The starting design is a nanobody (VHH) of 124 residues, modelled against an abortive infection C-terminus protein from Bacteroidota, of which the sequence here may be a single domain.

Target sequence: MNADRIKTIDDVISALKTIVDETEKSNNPLGYFAVLYLTVTVKVKDGIETHYFDDGKRMEQLDIIFAKRYIDAYIAWNRAETVSKSWEKAFKLATNSKMLVIQHLLMGMNAHINLDLGIAAAEISGTGQISHLKNDFFKINKILSSLVEDIQSGLSSIWRPLKKVLAKTGKADNFLVDFSMELARDGAWKFANEVVLLKGSDKQTAILERDVTVARKAKIVTQPTKWIQFLLWIVRLGEKGSVSEKMRKLNSGSTNNGSR

Starting nanobody: QVQLQESGGGLVQPGGSLRLSCAASGFEFVYYRMSWVRQAPEKGLEWVSTIKSFTGKAYYKDSVKGRFTVSRDNAKNTLYLQMNSLKPEDAAQYYCARPFLLSLSPLGGGFALRGQGTQVTVSS

Backbone model:
């Protein structure tokens, strides 16, 4: 697979489907984020086709630049080549069999939203024109953020019945809000505006510094508070089956009804 | 605060029609798939229909396919269910739901949010 041949959003979808197929066949947990990202990319395409974005052509080009950062990182990782610290943290989860689907999703979203999105926005905009992207940037950011909110809602649906049974204090309510805010709201737009003004080594330094910061957030996902750890322990009790089976369930849930 | 409010239920004769509405607020409606689920007395929740985000594809339980039509109006943040050729077995409390992505939860978190529901009664 060669990311240089990606020229349309359909090419992005095809590349992501290839990654999903490869990881499913090999029972590779890196497939969890690939399924999620394929779902996101289909939503972006639907938005372009329904004229939801102010500039659909620009949004297609943004999506291509954005997706190439993930696809290139995945290819480099499989070749044991250097990737960003943020993607390294995300991909290293595959070496730990105790990591849940939700943790893989959150780590990939951290690397991609908090580092890659701002870089892609700065790259497509050029100097002095990034303000024209603002409305569409927040639209795509909302598509991405809705997935974090969905995860938080899932954790909340587990926590509320357990809190009633355990008779714990109300202080527990704030940890889910704080956890969600830490995961979803890191100022990717602010970073894009900083990067678009920079050239050469100053730009590379800013990206490296941001990457270190984003990589540090991995701790939120891998070493959460004791209450989040308890919720994840409950989630683990229900997480059954092979990686391939869980990838199929995740894909089914993202495209289907929750048949029961 | 996320809220879903169903309306449009009522009493109809077999073969009749009803149109349910669900007003959504507190979230960016267009980005989420939405579902209708129903609950008959002494039964669990039963999935009826789902519509994908934006103007996406609709899916139906086999027993309602061809009789029910789900639709959405993203400008009005409203989900609809047109129910035609109603049967006694369709009588239930109908709920609007925003499904969870993480259907793998052991606690059965298949529906993240639902409203109070609206009652559909089909009298013979």

All structures and binding effects described here are computed predictions, and none is a laboratory measurement. Numbering runs sequentially along each chain, following no antibody scheme.

The nanobody sits on a mostly helical surface. In CDR1, Tyr31 lies against target Tyr52, Lys142 and Ile143, and Phe54 of CDR2 shares that patch. CDR3 lays a hydrophobic stretch, including Phe100, Leu101, Leu102 and Leu107, across the helices, while its Arg98 hydrogen-bonds to target Ser153. Each step makes one swap in the parent, meaning the best design so far, and is judged against it.

## Step 1: Phe54Tyr

With Phe54Tyr in CDR2, the nanobody is predicted to bind far worse. The phenylalanine rests against target Gly47, Tyr52 and Ile143, whereas the variant cannot be placed reliably. Tyrosine adds only a hydroxyl, so this patch may lack either room or a partner for that group. The parent stays.

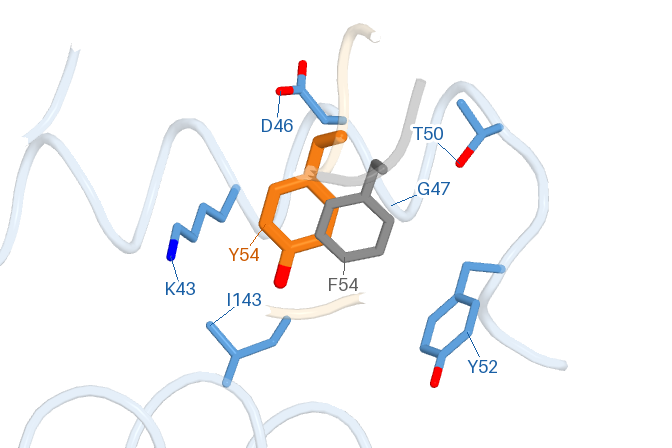
Phe54Tyr overlaid on the parent's pose near target Gly47, Tyr52 and Ile143, with the old side chain gray, the new one orange and target residues blue. The close-ups each come from a single predicted structure, whose polar contacts are dashed; only those that persist from model to model count as bonds in the text.

## Step 2: Arg98Tyr

Arg98Tyr, at the base of CDR3, makes the modelled interface deteriorate sharply. Arginine hydrogen-bonds to target Ser153, and no dependable pose emerges with tyrosine. A rigid, neutral ring probably cannot stand in for a long, flexible, positive side chain.

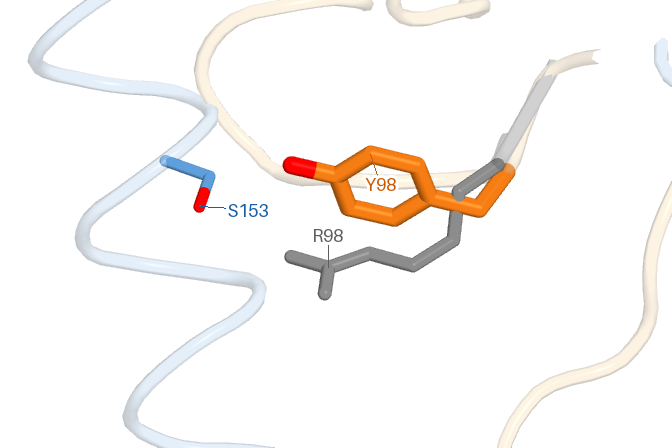
Arg98Tyr overlaid on the parent's pose beside target Ser153.

## Step 3: Tyr32Ser

The CDR1 swap Tyr32Ser underperforms in silico. Tyrosine lies against target Ser146 and hydrogen-bonds to Glu149. The variant's placement is uncertain, but serine is presumably too short to cover the same surface, although it too carries a hydroxyl.

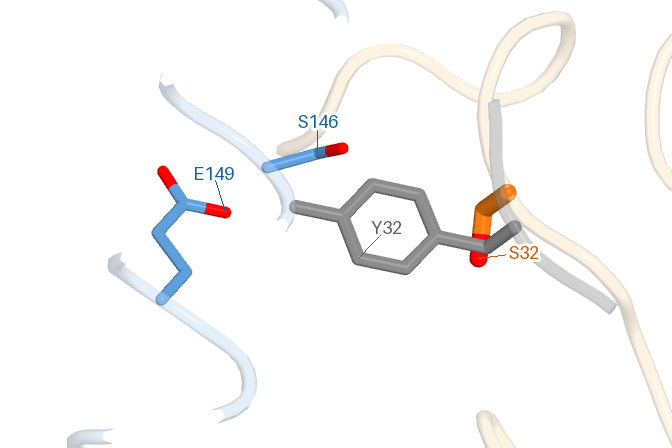
Tyr32Ser with target Ser146 and Glu149.

## Step 4: Leu104Thr

Leu104Thr in CDR3 is predicted to bind worse. Leucine leans on target Lys249, a residue whose long carbon stem offers nonpolar surface despite its charged tip. The shorter, more polar threonine may suit this less well, though the model gives no trustworthy pose to check.

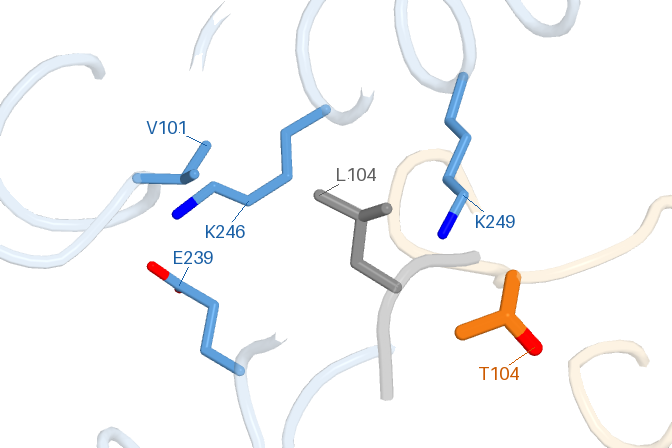
Leu104Thr among target Val101, Glu239, Lys246 and Lys249.

## Step 5: Tyr32Phe

With Tyr32Phe, the modelled interface improves, and this variant becomes the parent. The ring keeps its contact with target Ser146 and gives up the hydrogen bond to Glu149. Read alongside the serine result, this suggests that the ring matters more than the hydroxyl.

The nanobody also shifts. Its Ser53 and Leu101 gain contacts with target Lys43, and its Leu102 reaches target Leu36, while binder Arg98 and Phe100 let go of target Ser153. The benefit may come partly from this reseating.

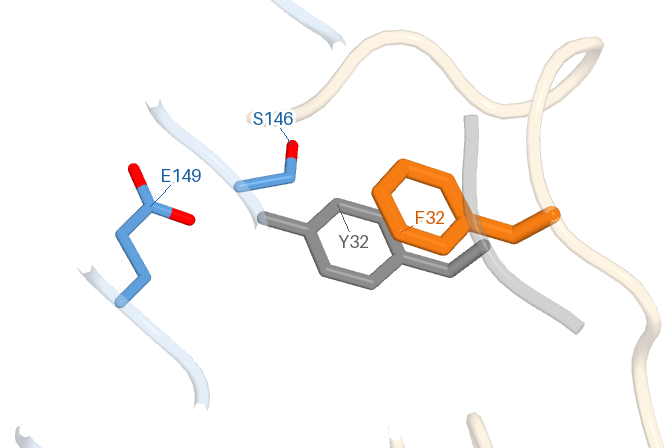
Tyr32Phe with target Ser146 and Glu149.

## Step 6: Leu107Tyr

Leu107Tyr in CDR3 leaves predicted binding essentially unchanged. Leucine touches target Gly154, Leu155 and Val235; tyrosine touches Ile158 and Val235, and binder Leu104 loses target Ile151. One set of nonpolar contacts seems to be traded for a comparable one. The parent keeps leucine.

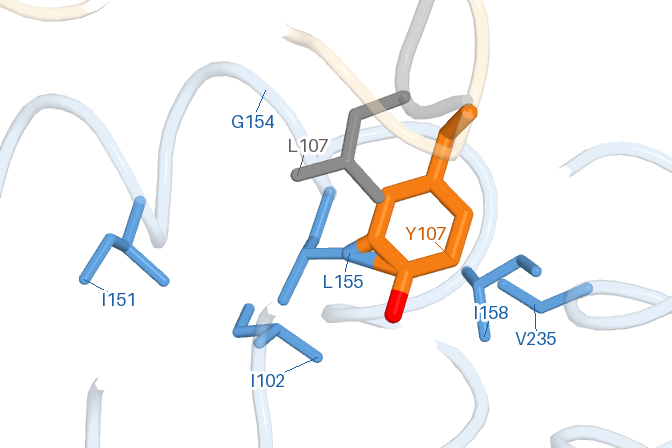
Leu107Tyr near target Gly154, Leu155, Ile158 and Val235.

## Step 7: Phe32Val

Phe32Val underperforms the parent by a wide margin in silico. The phenyl ring lies on target Ser146, and the valine variant finds no convincing placement. Hydrophobicity alone appears insufficient here: both small replacements, polar serine and nonpolar valine, fall behind the aromatic residues.

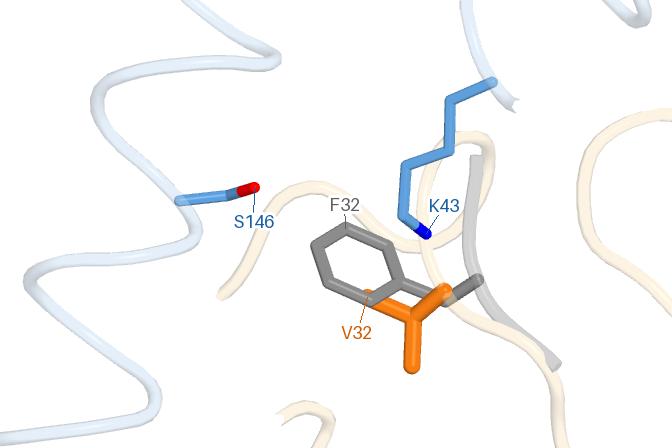
Phe32Val with target Lys43 and Ser146.

## Step 8: Arg98Gln

Predicted binding is far worse with Arg98Gln. In the current parent, the arginine forms a salt bridge with target Asp150. Glutamine can hydrogen-bond but has no charge, and the variant's pose is unresolved. Since neutral tyrosine also fares badly, the charge and reach of arginine likely matter.

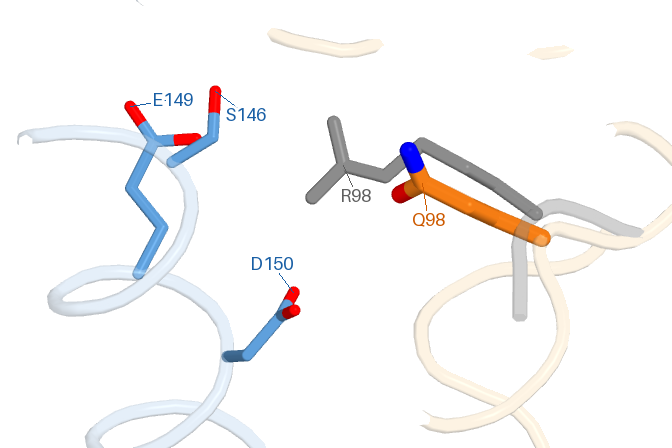
Arg98Gln overlaid on the parent's pose near target Ser146, Glu149 and Asp150.

## Step 9: Phe54Asp

The modelled interface deteriorates severely with Phe54Asp. The parent's ring now contacts target Lys43, Asp46, Gly47 and Tyr52, while the variant has no reliable placement. Aspartate removes the broad nonpolar face and would bring a negative charge near target Asp46, either of which could be costly.

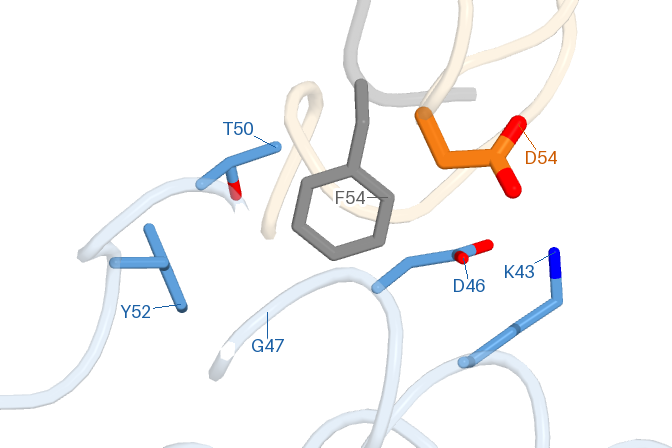
Phe54Asp overlaid on the parent's pose near target Lys43, Asp46, Gly47 and Tyr52.

## Step 10: Phe54Val

Phe54Val is predicted to bind much worse, and its pose is also uncertain. Valine is nonpolar but probably cannot span the patch from target Lys43 to Tyr52. Together, the tyrosine, aspartate and valine results point to a need for a flat ring without a polar tip.

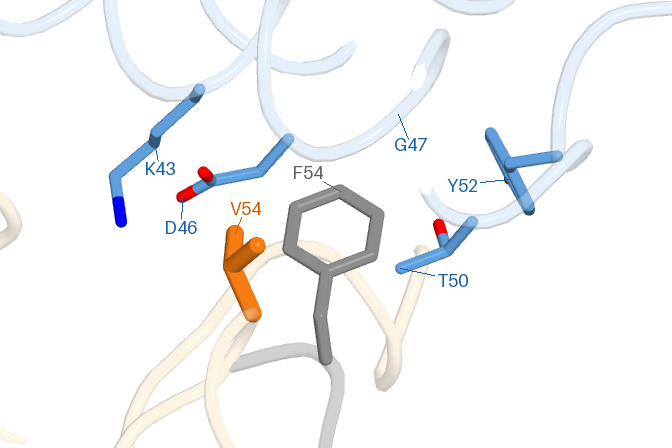
Phe54Val overlaid on the parent's pose near target Lys43, Gly47, Thr50 and Tyr52.

## Step 11: Tyr31Leu

Tyr31Leu in CDR1 outperforms the parent in silico and is carried forward with Tyr32Phe. Leucine keeps the hydrogen bond from its backbone to target Lys43, along with the contacts to Tyr52 and Ile143. It loses tyrosine's hydrogen bond to the backbone of target Lys139 but adds contact with Lys142. A compact hydrophobic side chain may simply fit this spot better.

As the pose adjusts, binder Phe100, Leu101 and Leu102 reach target Ser153, Leu250 and Val101, respectively. The losses include binder Glu28's salt bridge to target Lys142 and binder Ser53's hydrogen bond to target Lys43.

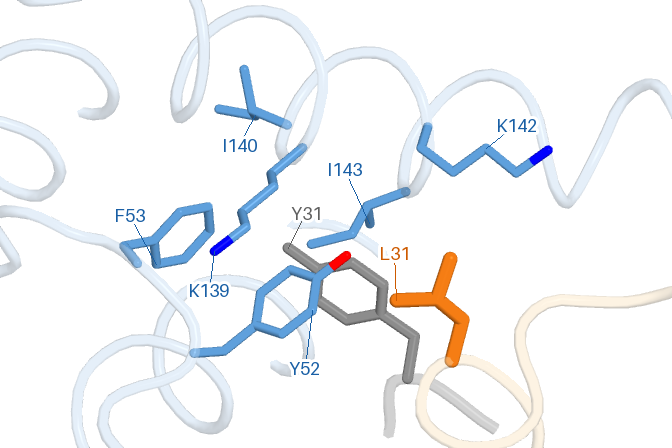
Tyr31Leu among target Tyr52, Lys139, Lys142 and Ile143.

## Step 12: Leu102Thr

Leu102Thr in CDR3 weakens predicted binding. Leucine nestles against target Val101 and Leu250, whereas threonine holds no consistent contact. The nanobody moves and its Glu28 regains the salt bridge to target Lys142, but this apparently does not repay the lost hydrophobic packing.

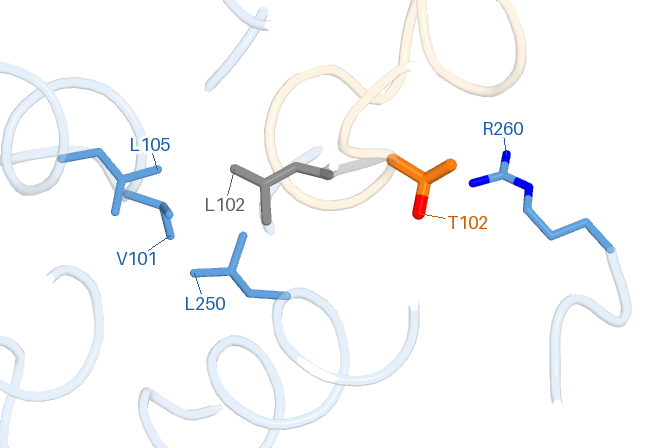
Leu102Thr near target Val101, Leu105 and Leu250.

## Step 13: Arg33Leu

Under the CDR1 swap Arg33Leu, the modelled interface deteriorates. Arginine lies against target Gly253 and hydrogen-bonds to its backbone. Leucine's side chain has no donor and only grazes Gly253 and Ser254. Binder Leu102 also loses target Val101 and Leu250, and these losses seem to outweigh a new salt bridge from binder Arg98 to target Glu149.

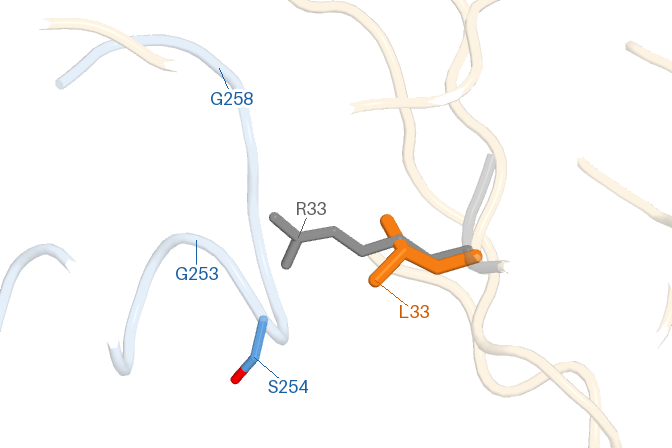
Arg33Leu with target Gly253, Ser254 and Gly258.

## Step 14: Ser103Asn

Ser103Asn in CDR3 is predicted to bind better and joins the parent. Serine makes no lasting target contact, while asparagine hydrogen-bonds to target Ser252 and the backbone of Lys249. Its longer amide side chain plausibly reaches partners that serine cannot.

The pose changes too, which may contribute. Binder Ser53 recovers its bond to target Lys43, and binder Phe54 and Phe100 gain target Thr50 and Asp150, respectively. CDR3 gives up some contacts with target Val101, Ile234 and Leu250.

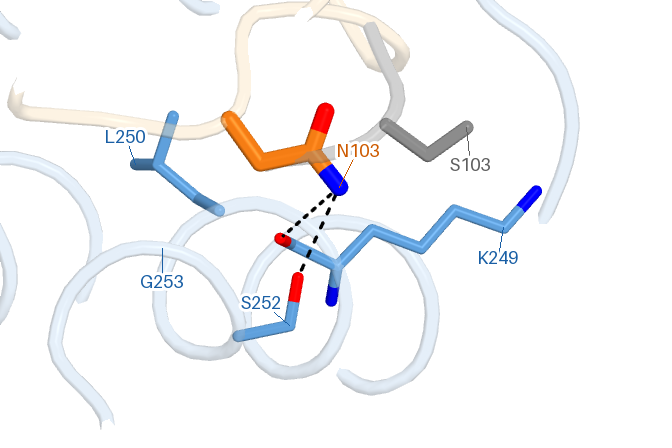
Ser103Asn, with the earlier binder overlaid on the new pose, near target Lys249 and Ser252.

## Step 15: Leu102Gly

Leu102Gly falls far behind the parent in silico. Leucine here contacts target Leu36, Thr39 and Leu250, whereas glycine merely brushes Lys249, Leu250 and Gly253. The nanobody shifts, and CDR2 loses Ser53's bond to target Lys43 and Phe54's contact with target Thr50. As with threonine, lost hydrophobic bulk is the likely cause, and glycine may also loosen the loop.

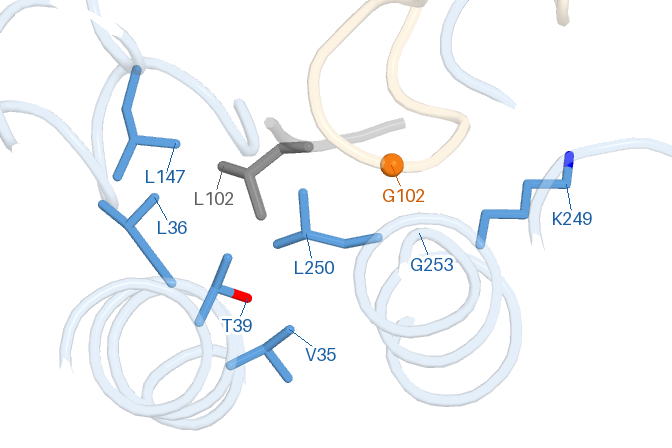
Leu102Gly among target Leu36, Thr39, Lys249, Leu250 and Gly253.

## The resulting design

The best design carries Tyr31Leu + Tyr32Phe + Ser103Asn. It is predicted to bind far better than the start, although confidence in its modelled interface is only moderate.

Final nanobody: QVQLQESGGGLVQPGGSLRLSCAASGFEFVLFRMSWVRQAPEKGLEWVSTIKSFTGKAYYKDSVKGRFTVSRDNAKNTLYLQMNSLKPEDAAQYYCARPFLLNLSPLGGGFALRGQGTQVTVSS

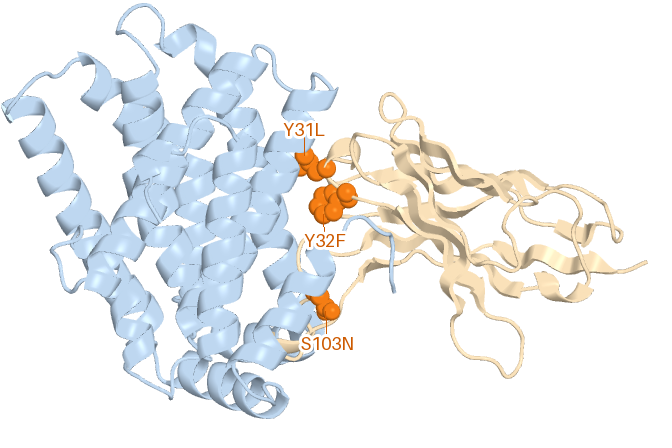
The whole final complex, with the target pale blue, the binder pale orange and the side chains of Leu31, Phe32 and Asn103 as orange spheres.

## What this target wants from a binder

The predictions favor nonpolar side chains of particular shapes. Binder position 54 calls for phenylalanine against the target patch from Lys43 to Tyr52, and position 32 for an aromatic ring, preferably phenylalanine, over target Ser146. Leucine suits position 31 beside target Tyr52 and Ile143, position 102 against target Leu36 and Leu250, and position 104 near target Ile151. Position 107 accepts leucine or tyrosine about equally.

Around these, the models prefer polar side chains long enough to reach a partner: Arg98 for target Asp150, Arg33 for the backbone of target Gly253, and Asn103 for target Lys249 and Ser252. They argue against shrinking positions 32, 54, 102 or 104, adding a hydroxyl or negative charge at 54, and replacing either arginine with the neutral residues tried.